Side-chain choices for an antibody against a cupin protein

The target is an (S)-ureidoglycine aminohydrolase cupin domain-containing protein, or one domain of it: MGWGCPPSKFPWTYSSKETCYLLEGKVKVYPDGSNDFVEIGAGDLVEFPKGMSCTWEVSVAVDKHYKFE

Its site lies mostly on strands and comprises Gly4 through Pro11, Leu23, Glu24, and much of the stretch from Thr55 to Asp63. Pro6, Pro7 and Ala61 sit in loops.

The starting binder is an antibody Fv: VH: EVQLVQSGAEVKKPGESLKISCKGSGYSFTDVTIGWVRQMPGKGLEWMGDIFTFDLDPYYSEKFKVQVTISADKSISTAYLQWSSLKASDTAMYYCARWLYEFGELEAYWGQGTLVTVSS VL: DIVMTQTPLSLSVTPGQPASISCRSSQSLLLSSGRSFLHWYLQKPGQSPQLLIYEASKRFEGVPDRFSGSGSGTDFTLKISRVEAEDVGVYYCMQIYQLPFTFGQGTKVEIK

This is the structural model for those sequences.
Amino acid sequence: MGWGCPPSKFPWTYSSKETCYLLEGKVKVYPDGSNDFVEIGAGDLVEFPKGMSCTWEVSVAVDKHYKFE
Amino acid sequence: EVQLVQSGAEVKKPGESLKISCKGSGYSFTDVTIGWVRQMPGKGLEWMGDIFTFDLDPYYSEKFKVQVTISADKSISTAYLQWSSLKASDTAMYYCARWLYEFGELEAYWGQGTLVTVSS
Amino acid sequence: DIVMTQTPLSLSVTPGQPASISCRSSQSLLLSSGRSFLHWYLQKPGQSPQLLIYEASKRFEGVPDRFSGSGSGTDFTLKISRVEAEDVGVYYCMQIYQLPFTFGQGTKVEIK
């Protein structure tokens, strides 16, 4: 199933490993306690490890597909 | 009842500093975004930027990035808009607004506005 | 930045008659999900803006059903089926598709 949101900022913790394909959007993902980030854009396939805590900073509205493991 | 209550009107001279406030009440989210909107006299609305209260990290539109400072004190649910040196062109009504985009939910609460007048 | 252009900028309406306001964005606000991230606000004289329509066509809670929004992508319309005295004010469209958020210039609606 897909998920999306407008530009926003929110904390998130992955309770499961998540594989995410971004159809649209621009997102900076900041691991907790860090000013470093990974930028994710349209067409990117990204894997988030179980237990990762982070902050999502969305600058262009997101539309994605995801699955858990 | 959700409310955003802003500080009172200000009359200032060019070169003076100013910090106006926006206090939220009636809810207990630890992770909210408070935005600031300018309306110059007789003009439309302009989004200036916002602050995420969880990490206190502000975002600025490029137009306002060097003109103002956005900050917050999350212990009292208060956001601030601040100028180090006011100009006459800063004369405007300033609104704060809270919005949430949590999974399709939209809340649209606005403060009552703070009129800032900067004149010689 | 996404430029939002409203037409008309001013509208004088006989009470009980319909009104229509257009808003055009400089780029698409449409997601593949079919959602368009475009809102409509009303600012009544002396008041803060209030949300009327979100995501192009969804009426905010408590908003009378004489207000309707339509459109997708770059062209959007707000309609008031029968204008009442309380509808006087300035109507703004706002895009929330990408930062920075931007408003249209506003459309002033008056009763004649």
């Amino acid at each position: 199933m897909g998920w999306g949101c407008p530009p926003s900022k929110f904390p998130w913790t992955y309770s499961s490993k998540e594989t995410c394909y971004l159809l649209e959007g621009k997102v900076k993902v900041y691991p907790d306690g860090s000013n470093d980030f990974v930028e994710i854009g349209a067409g990117d396939l990204v894997e988030f490890p179980k237990g990762m805590s982070c902050t999502w900073e969305v600058s262009v509205a997101v539309d994605k597909h995801y699955k858990f493991e | 009842e959700v409310q955003l209550v802003q500080s009172g009107a200000e009359v200032k001279k060019p070169g003076e500093s100013l910090k106006i406030s926006c206090k939220g009440s009636g809810y207990s989210f630890t992770d909210v975004t408070i935005g600031w909107v300018r309306q110059m006299p007789g003009k439309g609305l302009e989004w200036m930027g916002d602050i995420f209260t969880f990490d206190l990290d502000p975002y600025y539109s490029e137009k306002f990035k060097v003109q103002v400072t956005i900050s917050a004190d999350k212990s009292i649910s208060t956001a601030y808009l601040q100028w180090s040196s006011l100009k006459a062109s800063d004369t405007a009504m300033y609104y704060c607004a809270r919005w949430l985009y949590e999974f399709g939910e939209l809340e649209a609460y606005w403060g009552q506005g703070t009129l800032v007048t900067v004149s010689s | 930045d996404i430029v939002m252009t409203q037409t008309p900028l001013s509208l004088s309406v006989t009470p009980g008659q319909p009104a229509s306001i257009s808003c055009r964005s400089s780029q698409s606000l449409l997601l593949s999900s079919g959602r368009s991230f475009l809102h409509w606000y009303l600012q009544k004289p002396g008041q803060s803006p209030q949300l009327l329509i979100y995501e192009a066509s969804k009426r905010f809670e408590g908003v009378p059903d004489r207000f309707s929004g339509s459109g997708s992508g770059t062209d959007f319309t707000l309609k008031i089926s029968r204008v009442e005295a309380e509808d006087v004010g300035v109507y703004y469209c706002m895009q929330i598709y990408q930062l920075p958020f931007t408003f249209g210039q506003g459309t002033k609606v008056e009763i004649k």

Binder residues carry H: for the heavy chain or L: for the light chain, and target residues have no prefix. Numbering runs sequentially along each chain. All structures and outcomes here are computed, and none has been checked by experiment. Each variant is made from, and compared with, the baseline, the best design so far.

L:Arg35 in CDR-L1 only grazes Gly4. What does L:Arg35→Ser do?

Prediction: The change is tolerated, and the baseline stays. Serine has no lasting target contact, while elsewhere H:Phe54 settles against Pro11. The arginine probably contributes little in this pose.

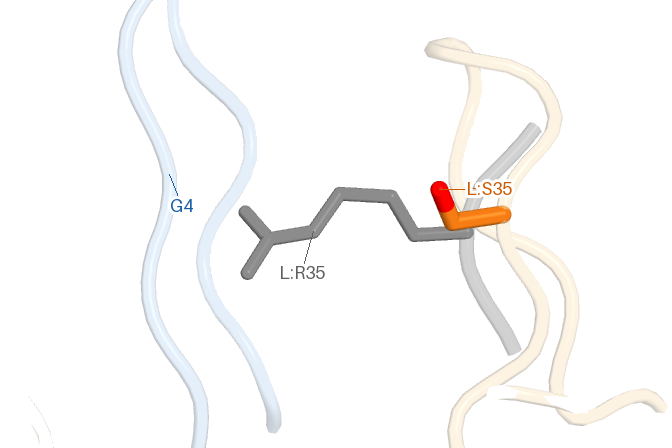
L:Arg35→Ser near Gly4, with the old side chain gray, the new one orange and the target blue. The close-ups each come from a single predicted structure, whose polar contacts are dashed; the description keeps to bonds found in a majority of the models.

H:Tyr101 rests on Pro6 and Ser8, L:Ile96 on Pro6, and L:Phe101 on Pro7. L:Tyr97 covers Val60 and Ala61 and shares a backbone hydrogen bond with Ala61. What about H:Tyr101→Thr + L:Ile96→Leu + L:Tyr97→Asn + L:Phe101→Val?

Prediction: The set is tolerated but not kept. Threonine and valine lose touch with the target, asparagine retains only the backbone bond, and leucine reaches both prolines. New contacts from H:Phe54 to Pro11, and from L:Leu31 and L:Ser32 to Glu24, may offset the losses.

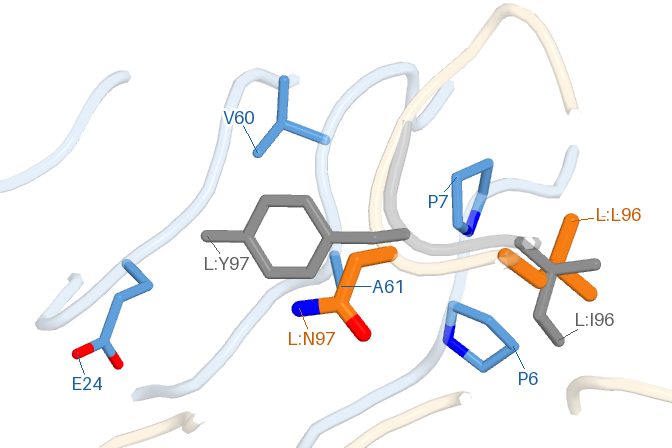
L:Tyr97→Asn + L:Ile96→Leu with Pro6, Pro7, Glu24, Val60 and Ala61.

In CDR-H2, H:Asp55 forms a salt bridge with Lys9. How does H:Asp55→Trp fare?

Prediction: It is damaging, and the binder cannot be placed reliably. The bulky, neutral ring presumably fails to replace the negative charge facing the lysine.

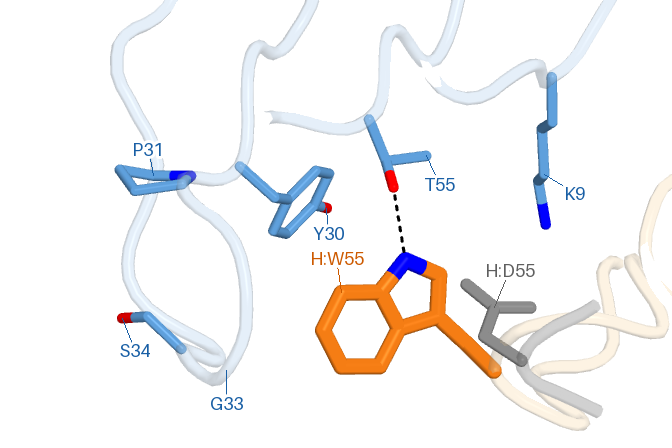
H:Asp55→Trp with target residues including Lys9, Tyr30 and Thr55.

L:Tyr97 in CDR-L3 lies against Val60 and Ala61, bonding to the latter backbone to backbone. What follows from L:Tyr97→His?

Prediction: This is advantageous and becomes the baseline. Histidine keeps the backbone bond without the packing. L:Leu31 now meets Glu24, L:Ser32 trades a hydrogen bond to Asp63 for one to Glu24, and L:Ser33 adds one to Asp63. The smaller ring may let CDR-L1 sit better against these acidic residues.

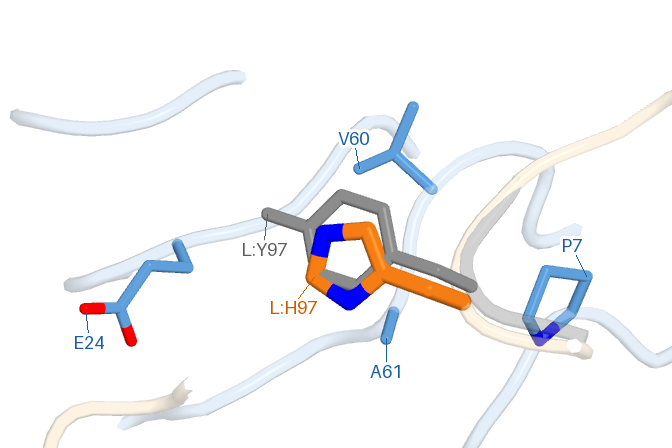
L:Tyr97→His with Pro7, Glu24, Val60 and Ala61.

H:Phe103 has no stable target contact, whereas L:Phe37 covers Cys5, Pro6 and Ala61. L:His97 bonds to the Ala61 backbone, and L:Leu99 touches Pro7 and Ser59, with a backbone bond to the serine. What happens with H:Phe103→Ile + L:Phe37→Ile + L:His97→Leu + L:Leu99→Gln?

Prediction: The combination is severely damaging and yields no trustworthy pose. Poorer nonpolar packing around the prolines is plausible, but no single change can be blamed.

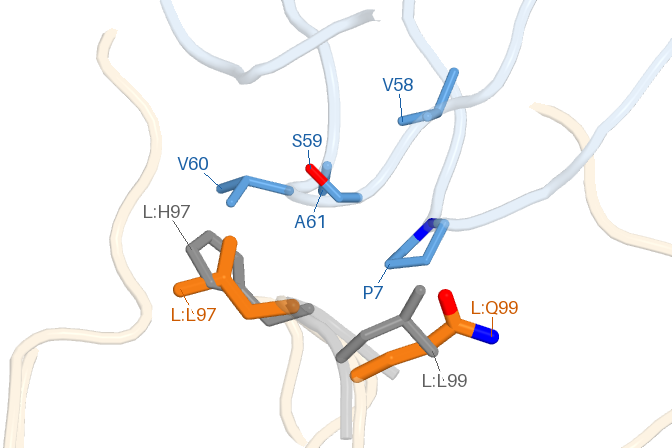
L:Leu99→Gln + L:His97→Leu with Pro7 and Val58 through Ala61.

And L:Phe37→Val alone, replacing the ring that lies on Cys5, Pro6 and Ala61?

Prediction: Valine is damaging, and the binder's position becomes uncertain. Although hydrophobic, it is probably too short to cover the same patch.

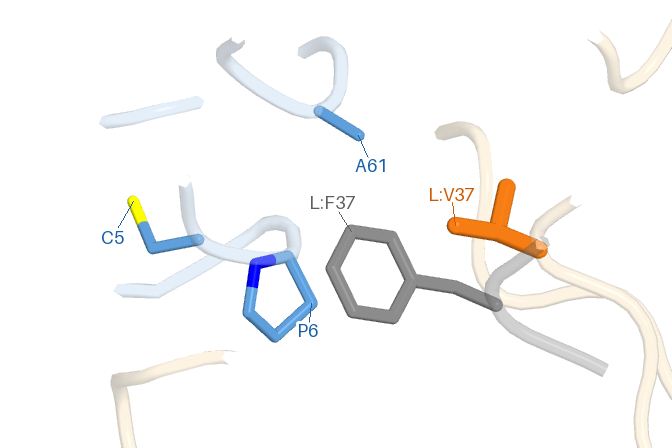
L:Phe37→Val with Cys5, Pro6 and Ala61.

H:Asp55 pairs with Lys9, while H:Tyr101, L:Phe37 and L:Ile96 gather around Pro6. Where does H:Asp55→Trp + H:Tyr101→Phe + L:Phe37→Ile + L:Ile96→Phe lead?

Prediction: Together they are severely damaging, leaving no dependable structure to inspect. This fits the earlier results at H:Asp55 and L:Phe37, though the effects of the two new phenylalanines cannot be separated out.

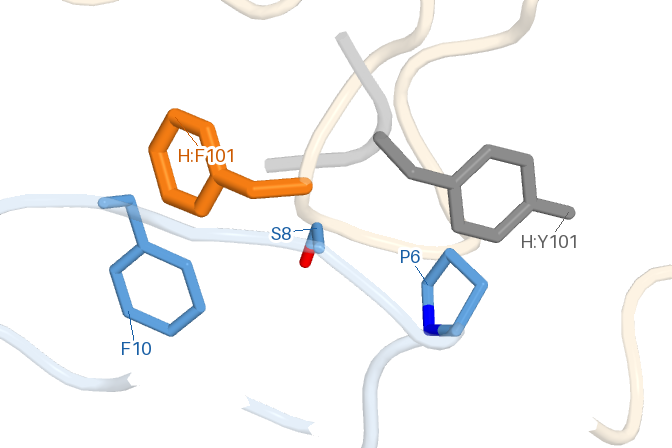
H:Tyr101→Phe with Pro6, Ser8 and Phe10.

H:Phe52 in CDR-H2 leans on Lys9, Phe10 and Pro11. What does adding a hydroxyl through H:Phe52→Tyr do?

Prediction: Tyrosine is advantageous and joins the baseline. Its ring stays on Lys9 and Phe10, and L:Ser32 gains contact with Leu23. No hydrogen bond from the hydroxyl to the target appears, so the contacts do not clearly explain the gain.

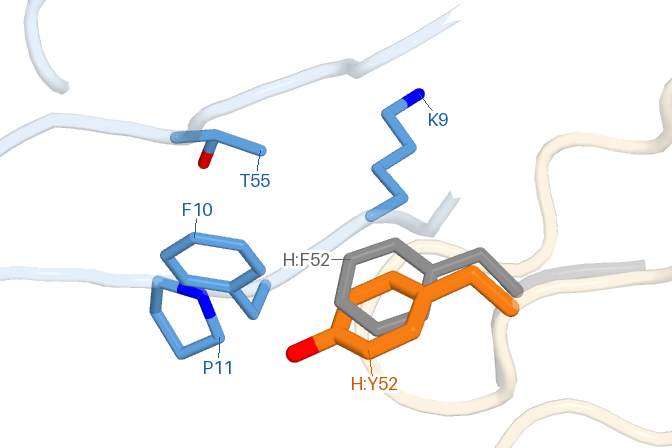
H:Phe52→Tyr with Lys9, Phe10, Pro11 and Thr55.

H:Asp55 now presses against Lys9 as well as forming the salt bridge. How does a small polar replacement, H:Asp55→Thr, compare?

Prediction: It is severely damaging. Threonine makes no lasting target contact. Since both large and small neutral residues do poorly here, charge is likely what matters.

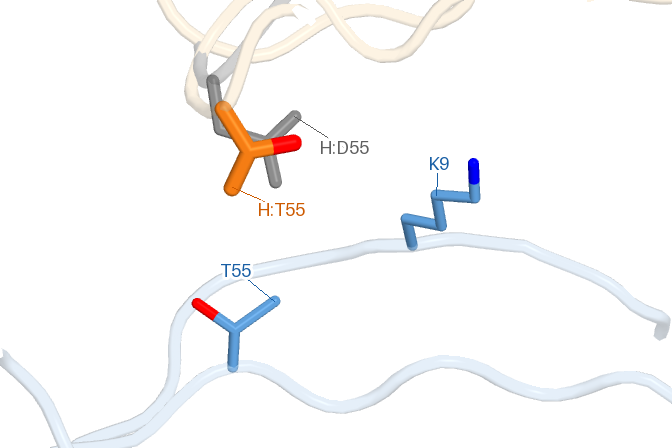
H:Asp55→Thr with Lys9 and the target's Thr55.

In this baseline, L:Arg35 donates a hydrogen bond to the Gly4 backbone. What should we expect of L:Arg35→Ala?

Prediction: Alanine is severely damaging. It leaves Gly4, L:Ser32 loses its bonds to Glu24 while gaining one to Asp63, and L:Ser33 loses one to Asp63. Serine was tolerated when the arginine merely brushed Gly4, so this position's importance may depend on the pose, though the replacements also differ.

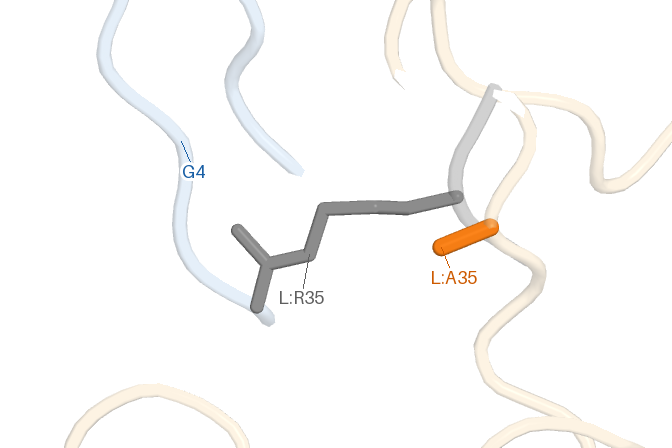
L:Arg35→Ala beside Gly4.

H:Tyr52 contacts Lys9 and Phe10, H:Tyr101 meets Pro6, L:Arg35 bonds to Gly4, and L:Phe37 covers Cys5, Pro6 and Ala61. What comes of H:Tyr52→Phe + H:Tyr101→Arg + L:Arg35→Lys + L:Phe37→Pro?

Prediction: The effect is severely damaging. H:Phe52 lies on Ser8 and Lys9, H:Arg101 on Phe10, and H:Phe103 on Gly4 through Pro6. The new lysine and proline do not engage the target, and CDR-L1 loses contacts with Glu24 and Asp63. That loop's loosened hold may be responsible, but no change is isolated.

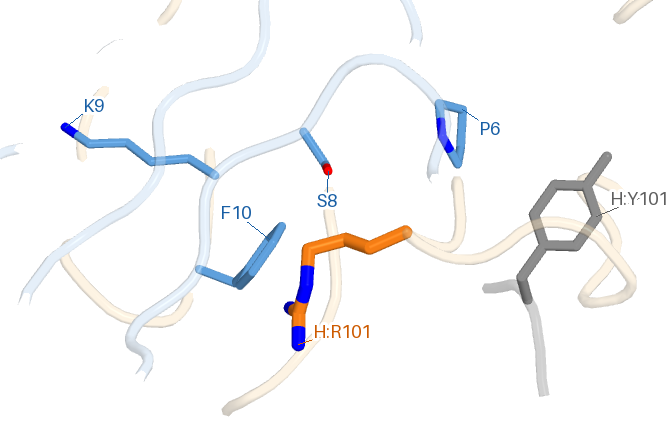
H:Tyr101→Arg with Pro6, Ser8, Lys9 and Phe10, the old binder overlaid on the new pose.

L:Phe101 in CDR-L3 sits against Pro7. What of a larger ring, L:Phe101→Trp?

Prediction: Tryptophan is severely damaging. It still touches Pro7, so the contacts offer no explanation. Valine was tolerated here within a combination, which suggests that extra bulk is the trouble.

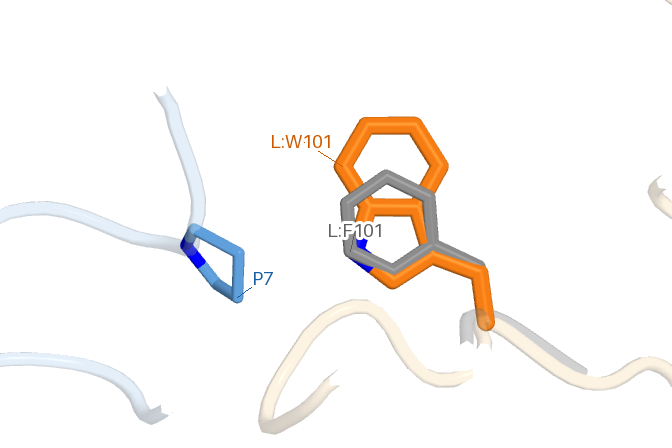
L:Phe101→Trp beside Pro7.

In the same loop, L:Gln98 rests on Val60. How does L:Gln98→Thr turn out?

Prediction: It is tolerated, leaving the baseline as it is. Threonine skims Pro7, Ser59 and Val60, while L:His97 gains packing against Ala61. The long glutamine side chain seems dispensable.

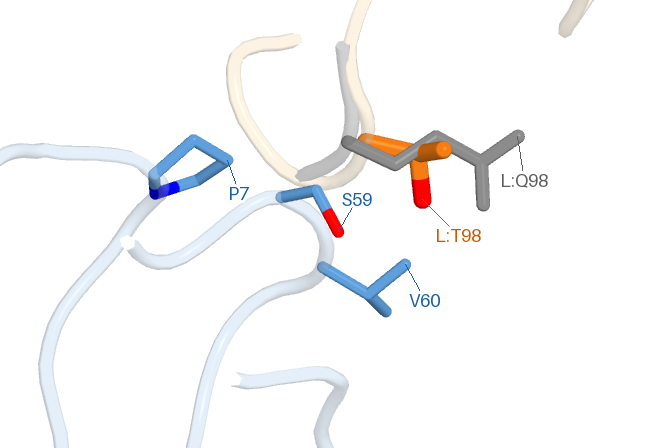
L:Gln98→Thr with Pro7, Ser59 and Val60.

Neither H:Leu106 in CDR-H3 nor L:Ala56 in CDR-L2 consistently touches the target. L:Phe37 covers Cys5, Pro6 and Ala61, and L:Ile96 meets Pro6. What does H:Leu106→Phe + L:Phe37→Trp + L:Ala56→Val + L:Ile96→Met bring?

Prediction: The set is advantageous and becomes the baseline. Tryptophan lies on Cys5 and Pro6, methionine brushes Pro6 and Pro7, and L:Leu31 leaves Asp63. The new phenylalanine and valine remain off the target. A broader aromatic face may suit the Pro6 ring, but the credit belongs to the group.

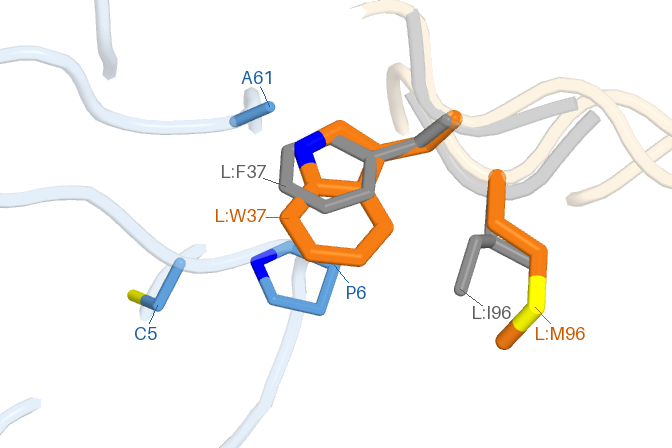
L:Phe37→Trp + L:Ile96→Met with Cys5, Pro6 and Ala61.

With L:Met96 only lightly touching Pro6 and Pro7, what does the reversal L:Met96→Ile do?

Prediction: The reversal is tolerated, and the baseline keeps methionine. Isoleucine restores packing on Pro6 without clear benefit, suggesting that the preceding gain arises among the other three changes.

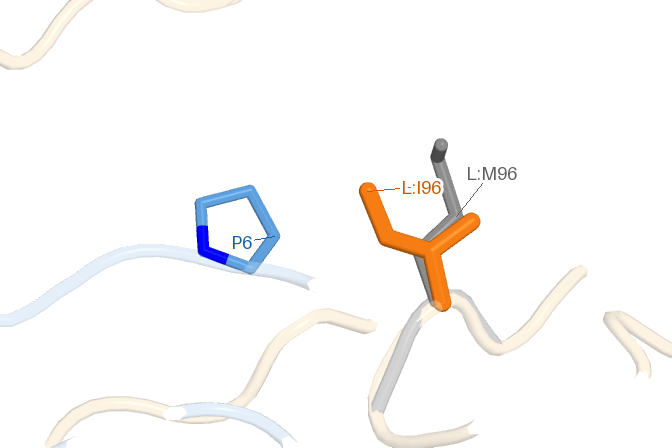
L:Met96→Ile beside Pro6.

The best design carries H:Phe52→Tyr + H:Leu106→Phe + L:Phe37→Trp + L:Ala56→Val + L:Ile96→Met + L:Tyr97→His. It is predicted to be far better than the start, with moderate confidence in its interface.

Its sequence is: VH: EVQLVQSGAEVKKPGESLKISCKGSGYSFTDVTIGWVRQMPGKGLEWMGDIYTFDLDPYYSEKFKVQVTISADKSISTAYLQWSSLKASDTAMYYCARWLYEFGEFEAYWGQGTLVTVSS VL: DIVMTQTPLSLSVTPGQPASISCRSSQSLLLSSGRSWLHWYLQKPGQSPQLLIYEVSKRFEGVPDRFSGSGSGTDFTLKISRVEAEDVGVYYCMQMHQLPFTFGQGTKVEIK

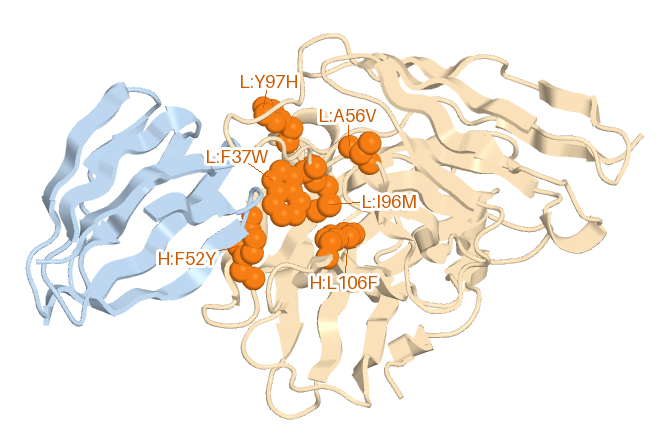
The whole complex, with the target pale blue, the binder pale orange and side chains that differ from the start as orange spheres.

So what does this target want? At Lys9, the predictions favor a negative charge at H:55, accompanied by the salt bridge from H:Asp57, with tyrosine at H:52 and H:Phe54 packing alongside. Over Cys5 and Pro6 they favor an aromatic ring at L:37, and at Pro7 phenylalanine over tryptophan at L:101.

Along Ser59 to Ala61, the favored design makes backbone hydrogen bonds through L:Leu99 and L:97, where histidine is preferred to tyrosine. Its small polar L:Ser32 and L:Ser33 bond to Glu24 and Asp63, while L:96 and L:98 allow some latitude. The predictions argue against neutralizing H:Asp55, shrinking L:37, enlarging L:Phe101, or trimming L:Arg35 where it bonds to Gly4.